Design review of a minibinder against a Poales Bet v I/Major latex protein domain-containing protein

Target sequence, possibly a single domain of the protein: MEGSLCHEFQTDLPASDVWEVYGSLALGELVPQLLPQVLSKVELVEGDGGAGTVLRVTFPPTGTSGPASYKEKFTVIDNEKYIKEATVIEGGFLDLGFQKYIVRLEIVRQEDGTTIIK

Starting binder, 63 residues: SPSSTVILTLIVDIKDEPEIMTKEELVELAQRQFELPEESFQVVVRLLEEEHRAREAAAKANQ

This is the structural model for those sequences.
Amino acid sequence: MEGSLCHEFQTDLPASDVWEVYGSLALGELVPQLLPQVLSKVELVEGDGGAGTVLRVTFPPTGTSGPASYKEKFTVIDNEKYIKEATVIEGGFLDLGFQKYIVRLEIVRQEDGTTIIK
Amino acid sequence: SPSSTVILTLIVDIKDEPEIMTKEELVELAQRQFELPEESFQVVVRLLEEEHRAREAAAKANQ
Repeated sequence: MEGSLCHEFQTDLPASDVWEVYGSLALGELVPQLLPQVLSKVELVEGDGGAGTVLRVTFPPTGTSGPASYKEKFTVIDNEKYIKEATVIEGGFLDLGFQKYIVRLEIVRQEDGTTIIK
Repeated sequence: SPSSTVILTLIVDIKDEPEIMTKEELVELAQRQFELPEESFQVVVRLLEEEHRAREAAAKANQ
């Protein structure tokens, strides 16, 4: 059974400023510090933040019914288009019954005064 | 002045006959898991905005 969920978020920050965090290892360093109730730990297993990077993500011991941890791989990092895909490659979610589990992020510039006809 | 939209998508495929959790339970898990990126985005963006303001204030103080 295939499916997807999508959220759009607005910010007054330029896309490049957002990408400096979301398109690098900085996000995984910040989230456990800022939101330890969401993520307990993020460890670099392989790579330097570009495509092919592997992380191990550990959830807090309580608060969710999901897995204790998983590995994800940055299967897409497009620094020109600000597109990132992180694919679960090992552990928790796959063991529970997922065959595919991908988090995709895209950052789109918005320009003032642009009229869009749809 | 430029702003940006962040589009976050969770893409899943669930086994036809999952052994540990039911399909319904896996859908609910995916939905709950997807709420976490929304919370983290808001916190991270606010931090970035605060750092930008602090940098500008420090630059002004050194003039």

The site combines two target strands, roughly M1 to T11 and Q99 to R109, with a largely hydrophobic surface that includes V21, Y22, L34, F93 and F98. Binder residues 4 to 14 form a strand that runs between those strands and hydrogen-bonds to both backbones. A loop then leads into a helix that covers the hydrophobic surface.

All structures and outcomes here are computed predictions, not laboratory measurements. Each trial makes several replacements in the parent, the best design so far, so explanations involving any one replacement are inferences.

In trial 1, there is reason to expect that L26Y, A30V and E38D weaken binding. Binder L26 rests on target L96, G97 and F98, whereas tyrosine only grazes target M1. V30 trades target F98 for L5, and D38 trades F9 for H7. Disturbed packing around target F98 is a plausible cost.

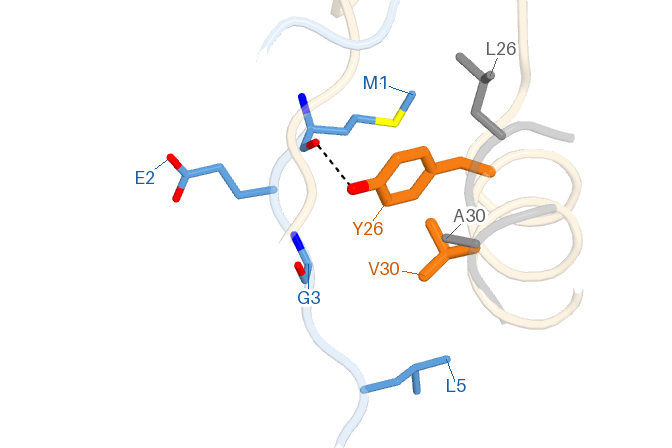
L26Y and A30V near target M1 and L5, with the old binder laid onto the new pose (old side chains gray, new orange, target residues blue). Only one of the repeated predictions is pictured each time, with dashes for its possible hydrogen bonds; the text goes by what most predictions agree on, which may be fewer bonds.

Trial 2, with P18V, E39Q and L48I, leaves predicted affinity about level. The first two positions hardly reach the target, and isoleucine keeps leucine's hydrophobic contact with target L13 and V21. The parent stays.

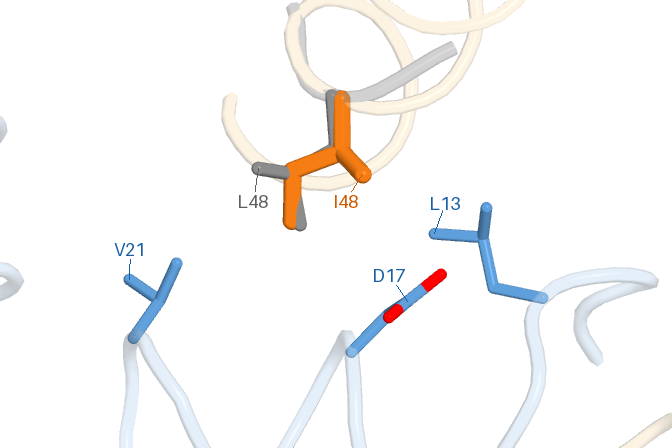
L48I beside target L13, D17 and V21.

For trial 3, L10W, K15M and V44M, the computed verdict is strongly detrimental. W10 gains a hydrogen bond to target Y101 but stops packing against target L5, perhaps because the ring is too bulky to sit as leucine does. M15 keeps the old contacts, and M44 extends to target V18 and V21.

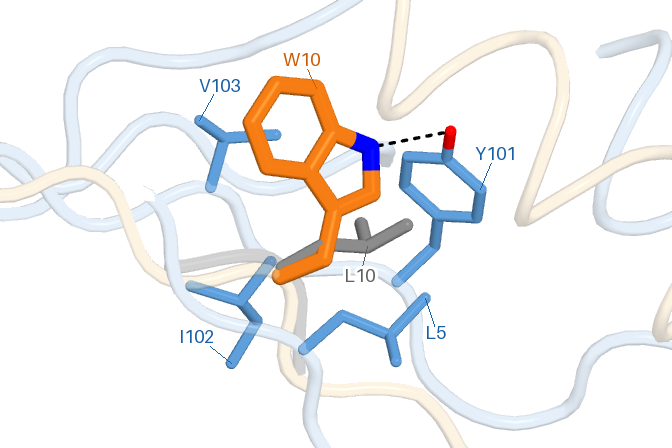
L10W among target L5, Y101 and V103.

In trial 4, M21L, V27A and L29A are expected to make binding weaker. Alanine at 29 no longer reaches target F93, and L21 loosens from target L96, while position 27 remains peripheral. The likely cost is less cover for this hydrophobic patch.

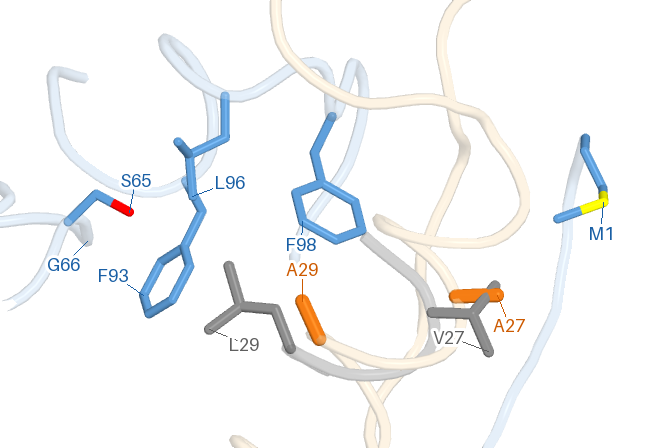
L29A and V27A with target M1, F93, L96 and F98.

Trial 5, with T9I, K15S and L29Q, gives a large predicted affinity loss. I9 adds packing against target C6 and R104, but polar Q29 leaves target F93, and S15 packs less around target G97. Binder V6 also loses target L105 and I107, suggesting a poorly seated strand.

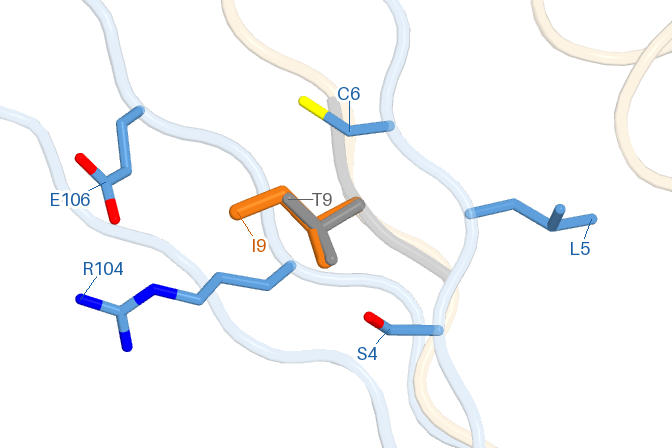
T9I beside target C6, R104 and E106.

For trial 6, S4Y, I20V and F41L, the modelled effect is beneficial, and all three enter the parent. Y4 gives up hydrogen bonds to target L13 but spreads its ring across target P14, A15, I107 and R109. V20 settles against target L96. L41 releases target F9 and adds a backbone hydrogen bond to target Y22. Any of these could contribute.

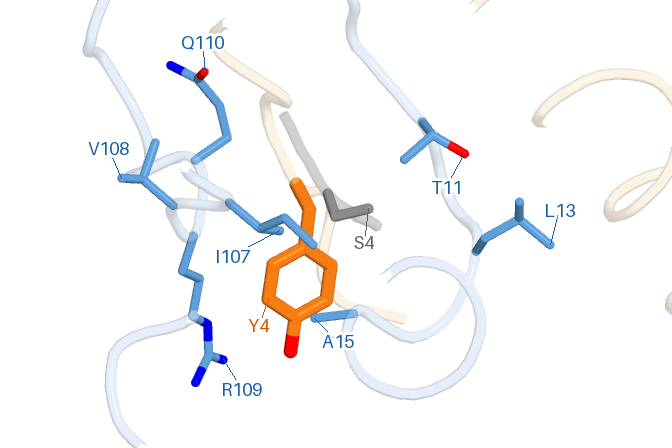
S4Y near target L13, A15, I107 and R109.

In trial 7, there is reason to expect that S3L, T5R and V27L make binding much weaker. The variant cannot be placed reliably, so its contacts are unknown. In the parent, S3 and T5 hydrogen-bond to target D12 and Q110 respectively, and these small polar residues may help secure the strand's start.

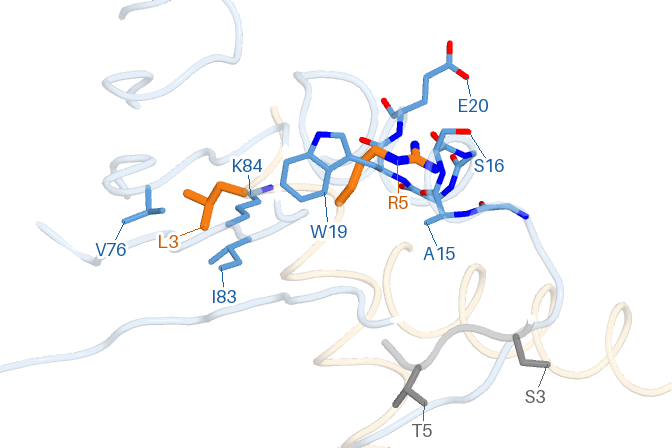
S3L and T5R laid onto the parent's pose, with target residues including P14, D17 and W19.

Trial 8, with V6R, T9W and L10W, brings a steep fall in predicted affinity, again without a dependable pose. The parent's V6 lies against target L105, and its L10 against target L5 and Y101. A charge and a bulky ring probably suit these hydrophobic spaces poorly.

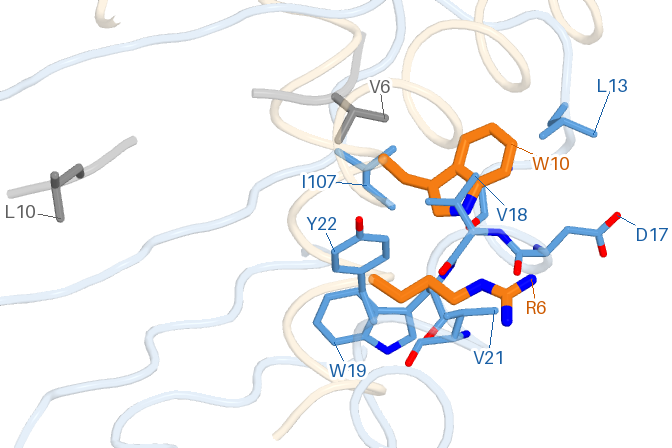
V6R and L10W laid onto the parent's pose, with target V18, Y22 and I107.

For trial 9, V6Y, E39P and E49L, the prediction is strongly unfavorable. Y6 reaches target F9, T11, V18 and I107 but leaves L105. P39 loses target L35, while L49 adds target D17 and V21. Crowding at the strand or proline's disruption of the helix may outweigh the added contacts.

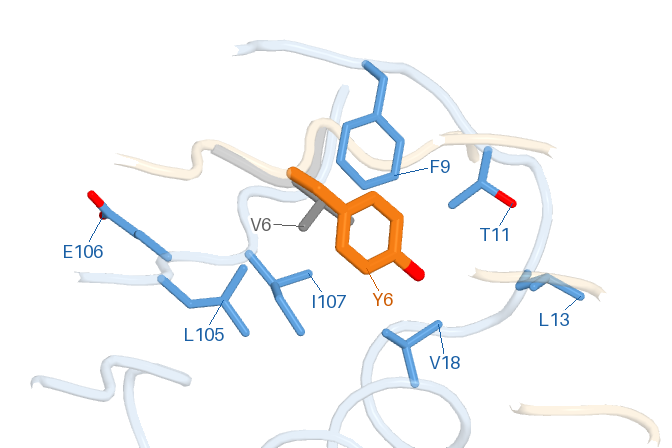
V6Y among target F9, V18, L105 and I107.

In trial 10, V20I, L36E and L41K are expected to weaken binding greatly. E36 abandons target V38 and F59, and I20 loosens from target L96. K41 keeps its contacts with target Y22, but a charge is probably costly in such nonpolar surroundings.

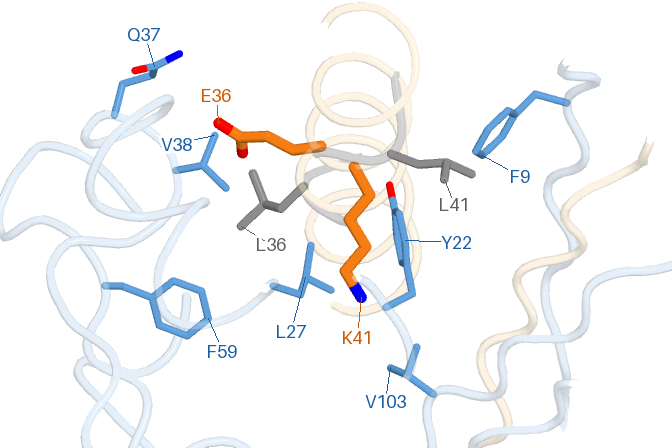
L41K and L36E with target Y22, V38 and F59.

Trial 11, with V43I, L47A and L48M, lowers predicted affinity. I43 keeps target L35 but loses L34, and A47 gives up a light touch on that same leucine. Since M48 retains the old partners, uncovering target L34 is the more apparent cost.

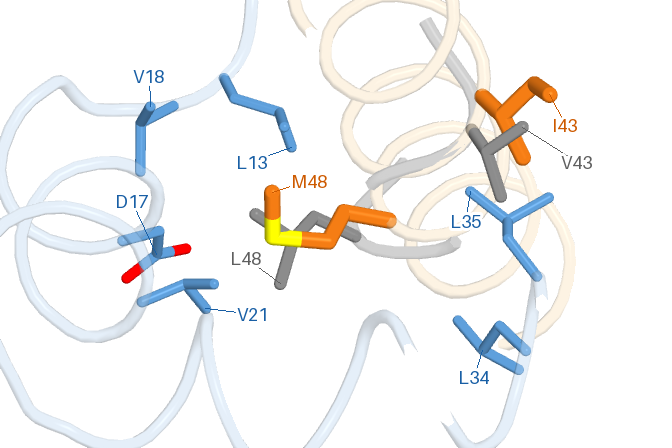
L48M and V43I with target L13, V21, L34 and L35.

For trial 12, Q33D, E38K and L47K, the computed verdict is beneficial, and the variant becomes the parent. D33 stays against target F93 and gains a hydrogen bond to target Y101, whose hydroxyl is a good partner for a carboxylate. K38 still lies against target H7, though without the hydrogen bond. K47 reaches target L30, presumably with the nonpolar stem of its side chain.

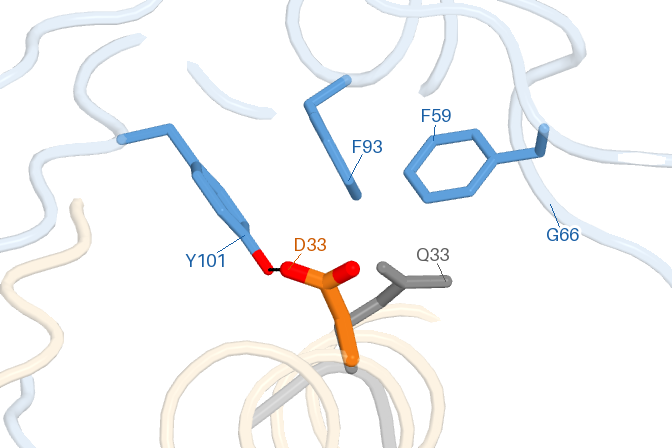
Q33D near target F59, F93 and Y101.

In trial 13, Y4S, I7R and V12I are expected to make binding neither stronger nor weaker, and the parent stays. S4 exchanges most of the ring's packing for a hydrogen bond to the backbone of target L13. R7 trades target V108 and K118 for a salt bridge with target E8, and I12 keeps valine's contacts. These exchanges may roughly cancel.

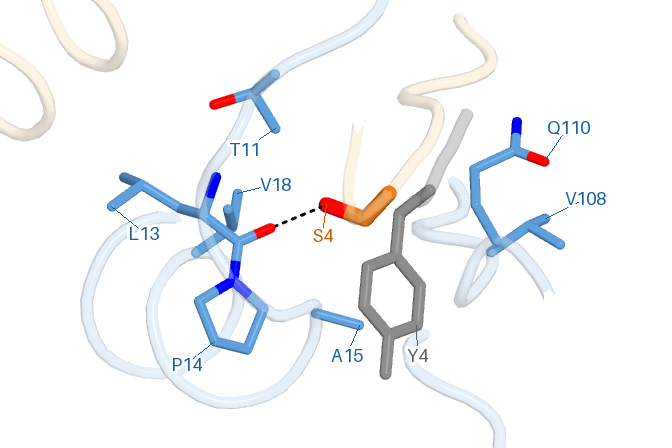
Y4S beside target L13, P14 and A15.

Trial 14, with Y4S, I11R and V12I, also gives about equal predicted affinity and is not carried forward. R11 forms a salt bridge with target E85 and shifts its packing from target R104 to I102. S4 again hydrogen-bonds to target L13, suggesting that tyrosine is not essential here.

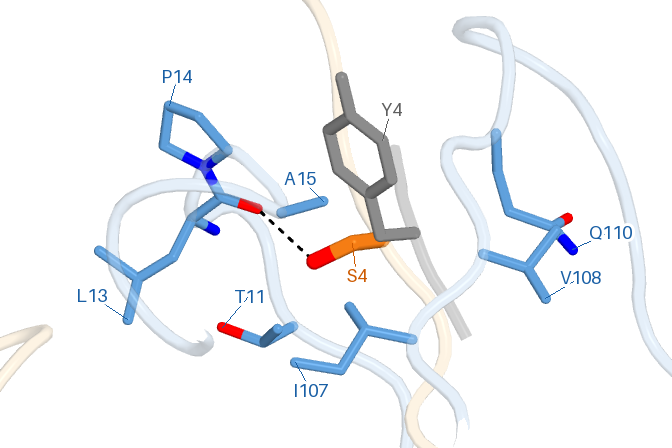
Y4S with target T11, L13, A15 and I107.

For trial 15, K15L, K38E and E49Q, the modelled effect is detrimental. The contacts do not explain it: all three positions keep their partners, and E38 even regains the hydrogen bond to target H7. Losing positive charge against an acidic target is one possibility.

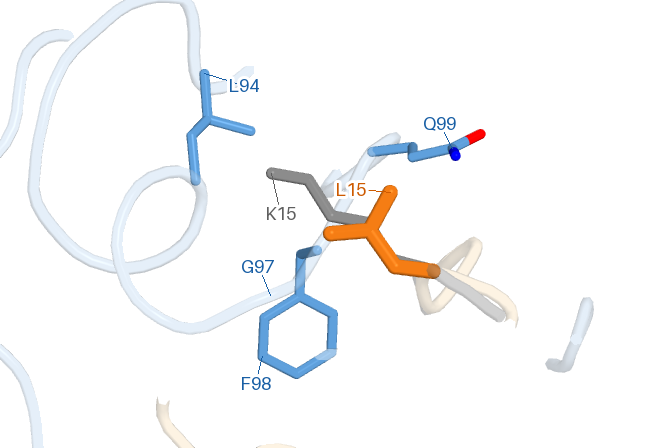
K15L beside target G97, F98 and Q99.

In trial 16, there is reason to expect that F34V, L48Y and R55Y weaken binding sharply. Binder F34 spans target L5, C6 and H7, whereas valine reaches only H7. Y48 leaves target L13 and V18 for E20 and L30, and Y55 makes no lasting contact. One side chain may be too small for its site and another too large.

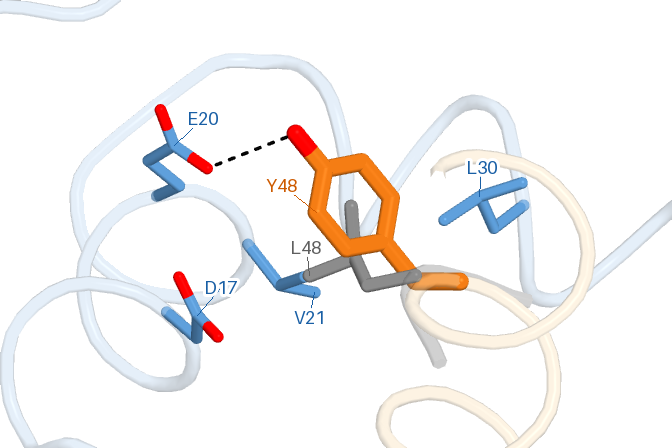
L48Y near target E20, V21 and L30, with the old binder laid onto the new pose.

Trial 17, with L8Y, L10F and D13Y, gives a large loss in predicted affinity. Y8 stops packing against target H7, and F10 shifts from target L5 toward V103, as tryptophan does in trial 3. Y13 removes a like-charge pairing with target E2 but sacrifices aspartate's side-chain hydrogen bonds to target M1 and Q99. Backbone pairing survives, which points to side-chain fit.

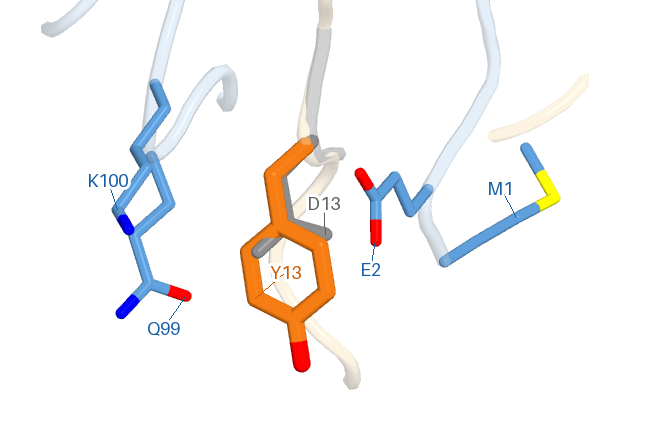
D13Y among target M1, E2, Q99 and K100.

For trial 18, K38P, L41I and K47D, the computed verdict is strongly detrimental. Short, acidic D47 loses target L30, while P38 and I41 keep their partners. Proline and a β-branched side chain might also shift the helix, which would fit binder L36 losing target F59.

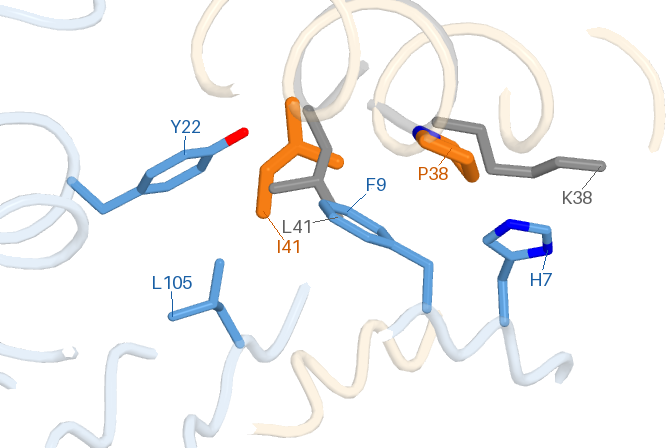
L41I and K38P with target H7, F9 and Y22.

The best design overall comes from trial 12. It carries S4Y, I20V, Q33D, E38K, F41L and L47K, has a confidently modelled interface, and is predicted to bind better than the start.

Final binder: SPSYTVILTLIVDIKDEPEVMTKEELVELAQRDFELPKESLQVVVRKLEEEHRAREAAAKANQ

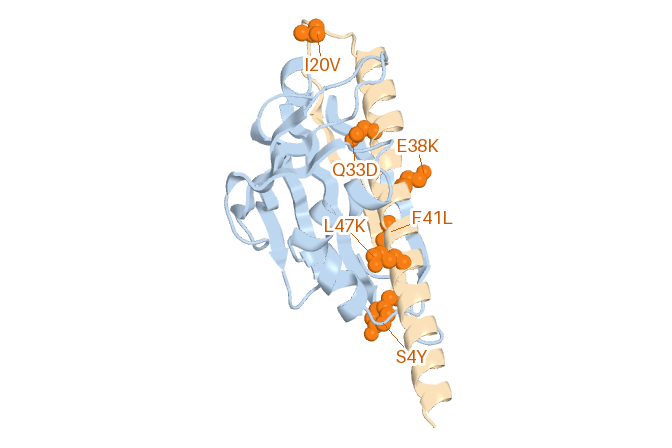
The final complex, with the target pale blue, the binder pale orange and side chains that differ from the start as orange spheres.

The predictions favor a binder strand paired along both edges, with moderate aliphatic side chains at 6, 8, 10 and 12. Every variant with an aromatic at 6, 8 or 10 fares much worse, though always alongside other replacements. Position 4 accepts serine or tyrosine, and 7 and 11 each tolerate arginine near a target glutamate. Binder S3, T5, D13 and K15 appear worth keeping.

On the helix, the predictions favor leucines at 26 and 29 over target F93, L96 and F98, phenylalanine at 34 across target L5 to H7, and aliphatic residues at 36, 41, 43, 44 and 48. Aspartate at 33, facing target Y101, is favored together with lysines at 38 and 47. The changes to avoid, on these predictions, are prolines at 38 or 39, charges at 36 or 41, a large ring at 26 or 48, and shortened side chains that uncover the target's hydrophobic surface.